The nanobody covered a largely helical surface of its target, a sigma-70 region 4 type 2 protein from Sporomusaceae. Valine, leucine, alanine and isoleucine gave this surface a nonpolar character, alongside lysines, glutamates and a loop tyrosine.

Target sequence: MITVRETKFDEYQYEEIANAIKQYQQVRSSLEYITTRLDRIGKTGARTAKEDLLCILVDIDQGIKCLTPRQKKVIVLLTQGYQYEEISAILGISSATAASHACQAFTRLTDYLNQRSKSIH

Starting nanobody: QVQLVESGGGSVQAGGSLRLSCVASGDISSIDTMGWFRQAPGKEREGVAALNSDGGVTYYADSVKGRFTVSLDNAKNTVYLQMNSLKPEDTALYYCAAFVIRDYSDGGLPVRSYWGQGTQVTVSA

Here is the predicted structure of the unmutated complex.
Amino acid sequence: MITVRETKFDEYQYEEIANAIKQYQQVRSSLEYITTRLDRIGKTGARTAKEDLLCILVDIDQGIKCLTPRQKKVIVLLTQGYQYEEISAILGISSATAASHACQAFTRLTDYLNQRSKSIH
Amino acid sequence: QVQLVESGGGSVQAGGSLRLSCVASGDISSIDTMGWFRQAPGKEREGVAALNSDGGVTYYADSVKGRFTVSLDNAKNTVYLQMNSLKPEDTALYYCAAFVIRDYSDGGLPVRSYWGQGTQVTVSA
């Protein structure tokens, strides 16, 4: 009997997507290690919270392609570890405008991922 | 690619002035934005001042407005930061950075960054 993981298929929440983007480099830099460990464990291993976040990041990479150019620039800089004040300097926009683009992007990515999850199911 | 070399850092008393210089070389025709960033010990890096490739100023941090001036000498490919009325809280490692900003990705990142190694500014009370 195969135990189904308790990872819910409830819709992704905005805060989960926002956090994944802000932690992007931390999780991405460990991708090779996590992937190698999963290969060694095979399909019987249970996912950790970090492994769930990594799966979200892979899906986010596809979703970024669907953002508007302004949203994409802000999100890409966030994934590289830049703070909003730095993004403001880089793009020549206010911190409030940068945060607005980020919030719009988080919403669009959340919607994208939830629509994609329904298609798989 | 793009190389950036900062100079002009040093020690100065509060109320003093310094001018930082950043010489850009390499494939500089593609740069859209150049600017200055700083990081004090134990603090996050922050933007200080920035300008676009034609020399138009696009950004000053609130903490430096009226005291710092960023400028560009196109003939020398050099970006300056004139820092007046310096305060101890301006003490930081100052970095020059350049950014290539694209509206469309061709399989690469829409923003590419280049950074100098930094120059130390120390302001004593």

Residues are numbered sequentially along each chain, not by an antibody scheme. All structures and effects on binding described here were computed, not measured.

At the outset, the nanobody's CDR3 lay against target K72, K73, V76, L77, Y82 and I90, while CDR1 and CDR2 met the target stretch from S88 to I90. The framework also took part: F37 rested on target E86 and A89, R45 formed a salt bridge with target E86, and W115 hydrogen-bonded to target Y82. Each step changed the template, meaning the best nanobody so far, and was judged against it.

## Step 1: CDR3

F99V/R102G/L109Y was predicted to impair binding severely. In the template, F99 rested on target I90, while R102 grazed target K73 and L109 grazed target V76 and Q80. The variant could not be placed reliably on the target. Valine may have been too short to replace the phenyl ring, but the three changes could not be separated.

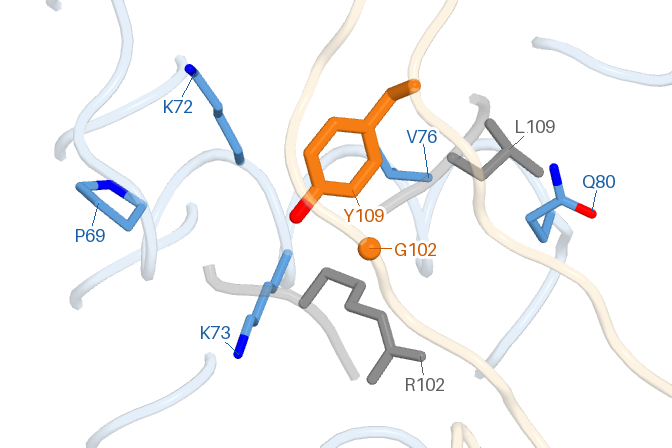
L109Y and R102G are shown near target K73, V76 and Q80, with old side chains gray, new ones orange and target residues blue. Only one of the repeated predictions is pictured each time, with dashes for its possible hydrogen bonds; a bond that most other predictions lack is treated as absent in the text.

## Step 2: CDR2 and CDR3

Y59N/F99Y/S113W was also predicted to impair binding greatly. Binder Y59 had covered target S88 and A89, and binder S113 had hydrogen-bonded to target Y82. No dependable complex emerged. Losing the ring at 59, adding a hydroxyl near target I90 or crowding target Y82 could each have contributed.

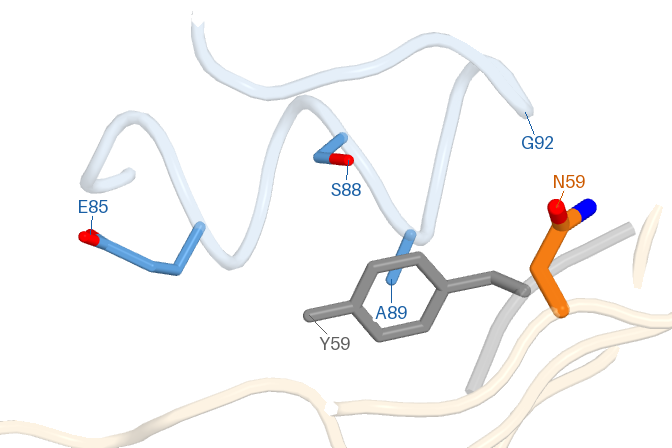
Y59N is drawn in the template's pose beside target E85, S88, A89 and G92.

## Step 3: All three CDRs

The combination T33I/Y59Q/V111D was predicted to impair binding sharply. Isoleucine lacked the hydroxyl of T33, which had hydrogen-bonded to the backbone of target I90. Binder V111 had touched target K73 and L77, where burying a carboxylate beside leucine would probably be costly despite the nearby lysine. The variant's placement was too uncertain to confirm either idea.

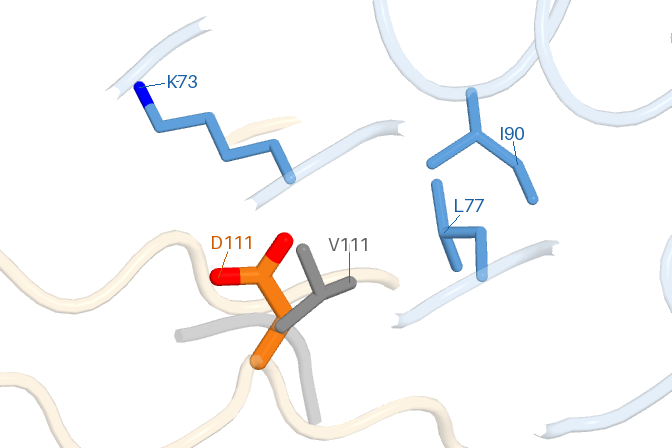
V111D is overlaid on the template's pose with target K73, L77 and I90.

## Step 4: CDR2 and CDR3

Introducing Y59W/D103N/S113V was predicted to impair binding substantially, leaving the starting design as the template. The changes enlarged the ring over target S88 and A89, neutralized the aspartate paired with target K73 and removed the hydroxyl bonded to target Y82. Without a credible bound structure, their shares of the loss remained unknown.

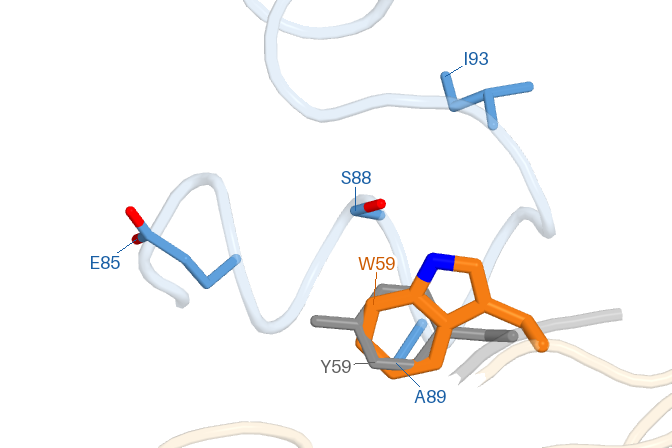
Y59W appears in the template's pose near target E85, S88, A89 and I93.

## Step 5: CDR1 and CDR3

T33V/S113G was predicted to improve binding and became the template. Both changes gave up hydrogen bonds: V33 only brushed target A89 and I90, and G113 scarcely reached target Y82. Elsewhere, framework G47 gained a backbone-to-backbone hydrogen bond with target E85. The nanobody may have settled more favorably without the two hydroxyls, although neither change could be credited alone.

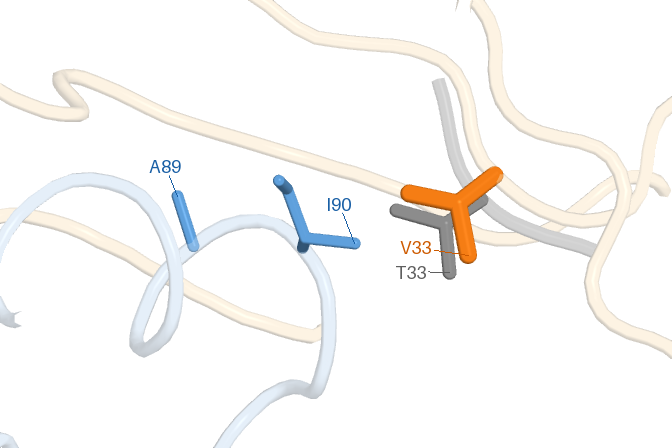
T33V is shown next to target A89 and I90.

## Step 6: CDR2 and CDR3

On the new template, Y59Q/G113K was predicted to impair binding severely. Glutamine replaced the flat ring over target S88 and A89, and lysine put a long, charged chain where glycine had skimmed target Y82. Either could have disturbed the fit, but no trustworthy arrangement of the two proteins was obtained.

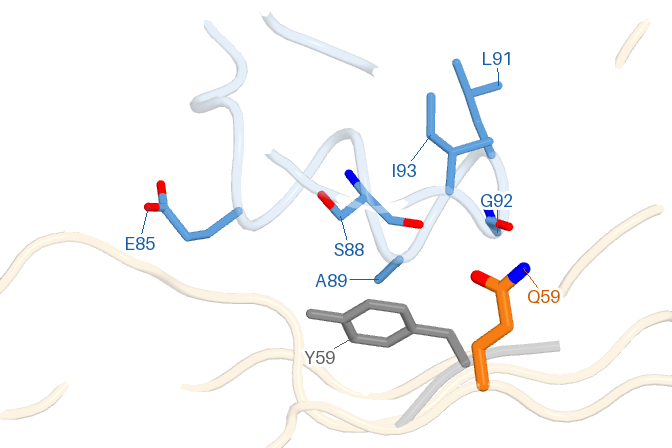
Y59Q is placed in the template's pose among target E85, S88, A89 and G92.

## Step 7: CDR2 and CDR3

Together, T58L/Y59W/D103R were predicted to impair binding greatly. Binder T58 had only fringed target G92, and D103 now made just light contact with target P69 and K73. Arginine might have been repelled by that lysine, and tryptophan might have fitted poorly over target S88 and A89. The new contacts could not be established.

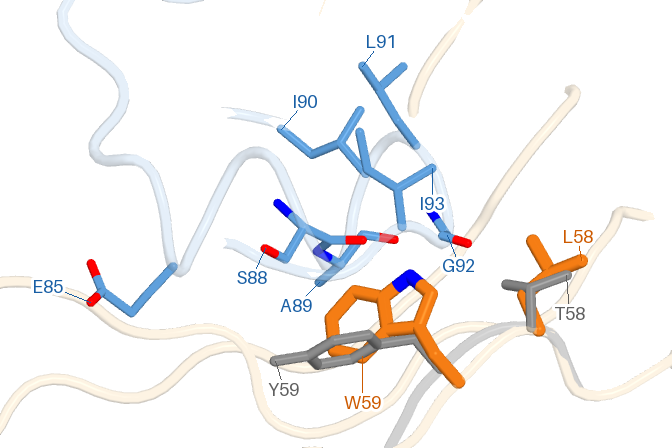
Y59W and T58L are drawn in the template's pose along target E85 and S88 to I93.

## Step 8: CDR3

The single change F99I was predicted to impair binding sharply. In this template, F99 lay against both Y82 and I90 of the target, whereas the variant found no well-defined position. Since isoleucine is also hydrophobic, the site appeared to need the reach or flat shape of the phenyl ring.

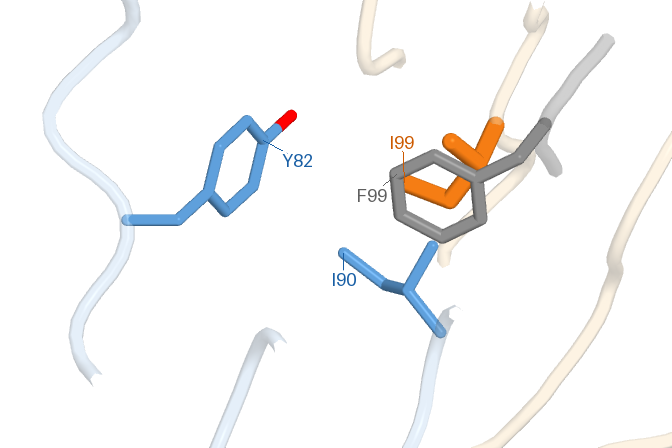
F99I is shown with target Y82 and I90.

## Step 9: CDR2 and CDR3

Y59Q/D106G/V111I was predicted to impair binding by a wide margin. Binder D106 had no consistent partner, while V111 touched target L77 and hydrogen-bonded through its backbone to target Q80. The variant's binding mode was unresolved. Losing the tyrosine over target S88 and A89 was one plausible cause, and a looser CDR3 with an extra glycine was another.

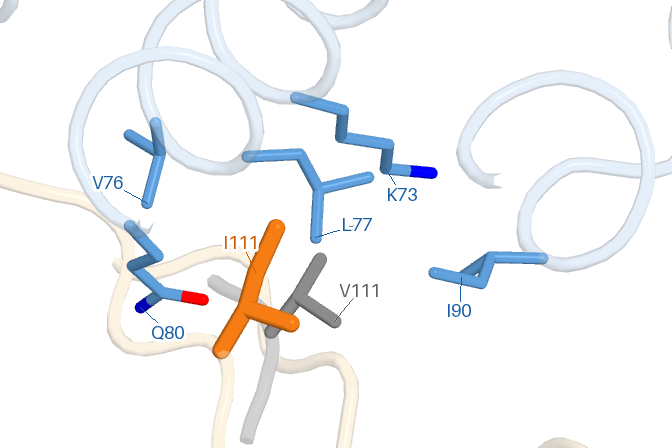
V111I is shown among target K73, V76, L77, Q80 and I90.

## Step 10: CDR2 and CDR3

The changes Y59D/D103T/L109A were predicted to impair binding severely. Aspartate replaced the ring on target S88 and A89, bringing negative charge near target E85. Threonine removed a charge near target K73, and alanine shortened a side chain that had leaned on target V76. All were possible liabilities, but the modelled complex was too uncertain to distinguish them.

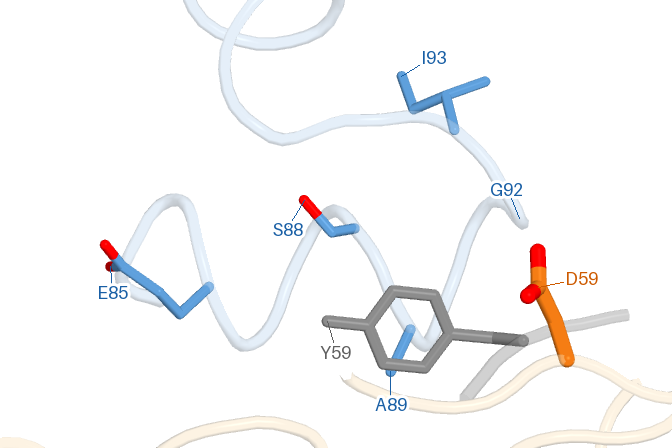
Y59D is superimposed on the template's pose near target E85, S88 and A89.

## Step 11: CDR2 and CDR3

The pair Y59M/L109V was predicted to impair binding greatly. Here the new contacts could be read: binder M59 kept target A89 but lost S88, and binder V109 left target V76 and only grazed Q80. A flexible methionine probably covered the helix less well than a broad ring, though this step alone could not assign the loss.

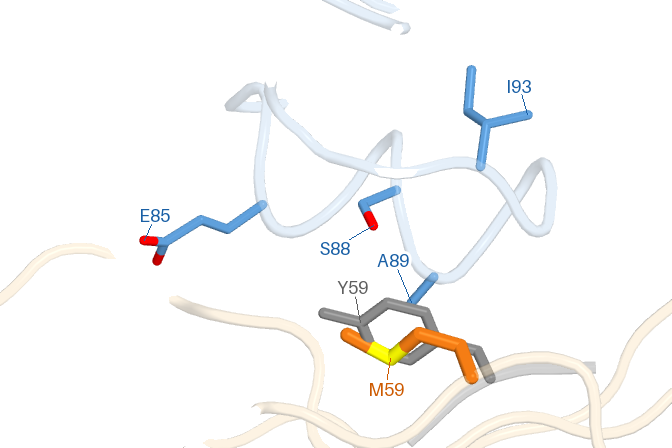
Y59M is shown beside target E85, S88, A89 and I93.

## Step 12: CDR3

Making L109E/G113F was predicted to impair binding substantially. Glutamate put a charge where leucine had met the nonpolar target V76, and phenylalanine added bulk beside target Y82. The variant had no reliable placement, so the cost of burying that charge or accommodating the ring remained conjecture.

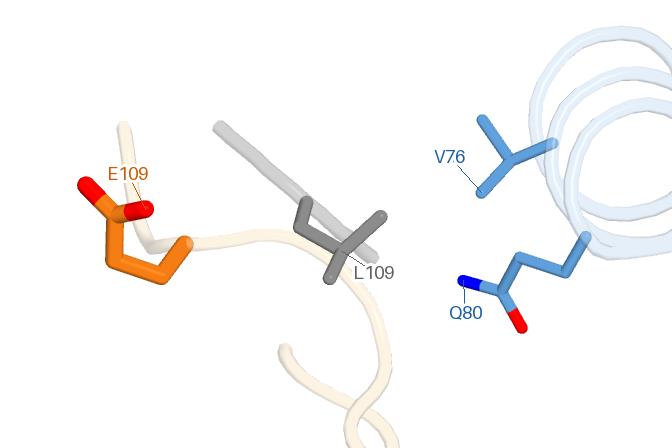
L109E is drawn in the template's pose with target V76 and Q80.

## Step 13: CDR3

The reverse arrangement, L109F/G113E, was likewise predicted to impair binding severely. The residue that had faced target V76 stayed hydrophobic but grew, and the charge moved beside target Y82. Again no convincing complex formed. Both arrangements replaced binder G113, suggesting, without proving, that this position poorly tolerated large side chains.

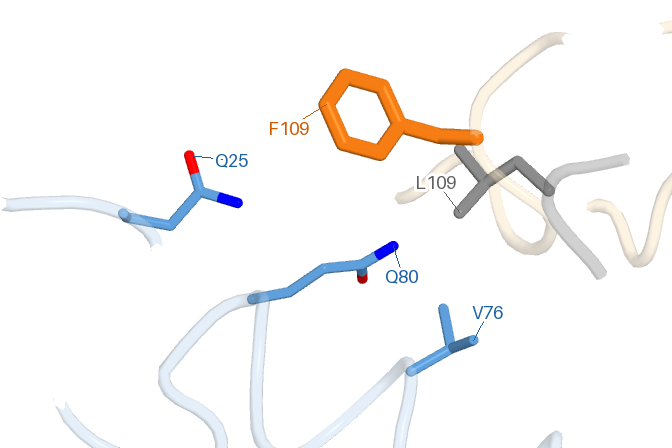
L109F appears in the template's pose with target Q25, V76 and Q80.

## Step 14: CDR3

On its own, L109V was predicted to improve binding, and it was carried forward. Whereas leucine had rested on target V76, valine lay against target K72 and K73, probably using the nonpolar stems of these lysines. The same change had accompanied Y59M in step 11, so the large loss there could now be traced to replacing the tyrosine, at least in the presence of V109.

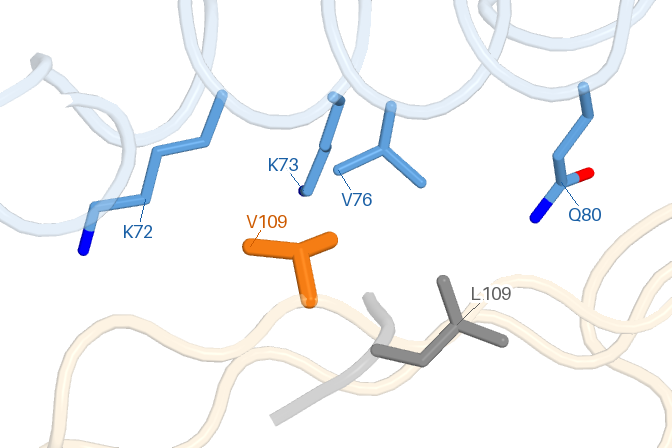
L109V is shown with target K72, K73, V76 and Q80.

## Step 15: CDR3

G108D/P110T/V111I was predicted to improve binding further and became the template. Binder D108 formed a salt bridge with target K65, where glycine had lacked a steady partner. Binder I111 retained valine's contacts with target V76, L77 and Q80 and also reached K73, while T110, like proline, made no lasting contact. Target K73 lost its contact with binder V109 but regained its salt bridge with binder D103.

Better charge pairing and fuller packing plausibly explained the gain, although no change was isolated. The result also showed that V111I, part of step 9, could be accommodated.

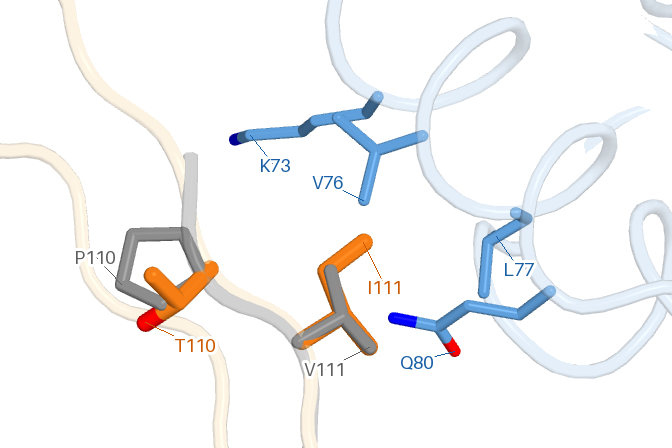
V111I and P110T are shown near target K73, V76, L77 and Q80.

## Step 16: CDR1 and CDR2

V33Y/Y59T was predicted to impair binding greatly and was not kept. Despite its size, binder Y33 only skimmed target I90 and L91, much as valine had skimmed A89 and I90. Binder T59 touched target A89 and G92 but not S88, and the salt bridge from binder D103 to target K73 disappeared. That loss suggested a disturbance extending to CDR3.

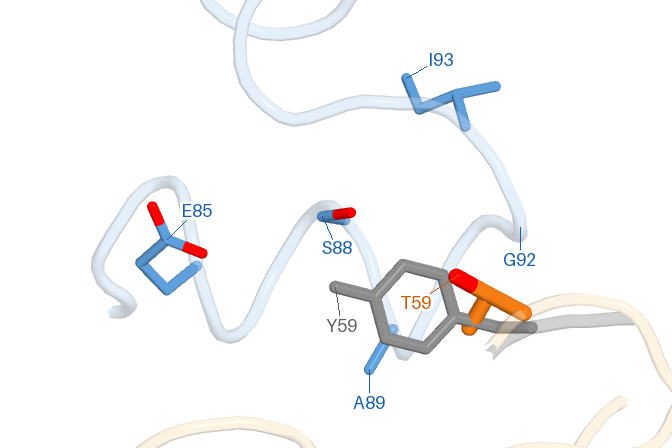
Y59T is shown beside target E85, S88, A89, G92 and I93.

## Step 17: CDR3

F99L alone was predicted to impair binding severely, so the template stood. The nanobody adopted a different pose, with L99 against target Y24, L57 and V58 instead of Y82 and I90. As with isoleucine, an aliphatic side chain seemed unable to preserve the fit that phenylalanine supported.

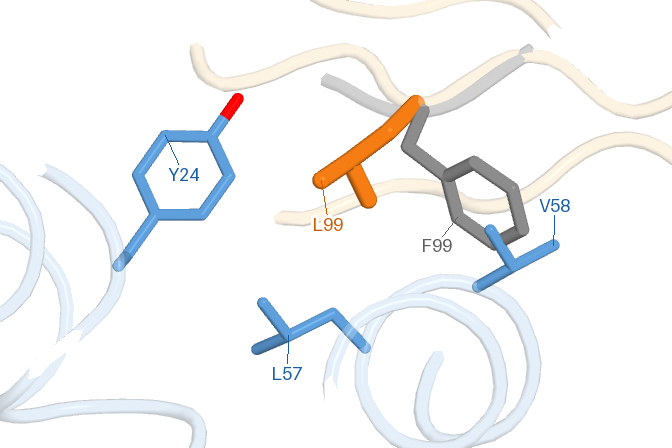
F99L is shown with target Y24, L57 and V58, with the template laid onto the variant's pose.

## What the predictions favored

The best design came from step 15 and carried T33V/G108D/L109V/P110T/V111I/S113G. Together these changes were predicted to improve binding greatly over the start, and the interface was modelled with confidence.

Final nanobody: QVQLVESGGGSVQAGGSLRLSCVASGDISSIDVMGWFRQAPGKEREGVAALNSDGGVTYYADSVKGRFTVSLDNAKNTVYLQMNSLKPEDTALYYCAAFVIRDYSDGDVTIRGYWGQGTQVTVSA

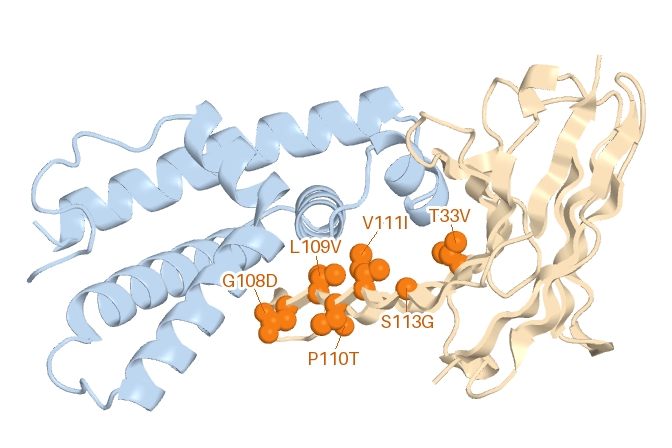
The whole final complex is shown with the target pale blue, the binder pale orange and side chains that differ from the start as orange spheres.

The predictions favored a binder with phenylalanine at 99 against target Y82 and I90, and tyrosine at 59 across target S88 and A89. Aliphatic replacements at 99 were strongly disfavored even alone. Every variant lacking Y59 also fared much worse, although only methionine's effect could be separated from accompanying changes. Framework F37, E44, R45, G47 and W115 supplied further contacts but were never varied.

Along CDR3, the favored pattern matched the target's lysines with acids, pairing binder D103 and D108 with target K73 and K65, respectively. Branched nonpolar residues lay alongside them, V109 on target K72 and I111 across target K73, V76 and L77. Valine at binder position 33 and glycine at 113 were favored as a pair, despite the hydrogen bonds they sacrificed. On the weaker evidence of combined changes, the predictions argued against large side chains at 33 or 113, aromatic rings at 109, and acids at 109 or 111.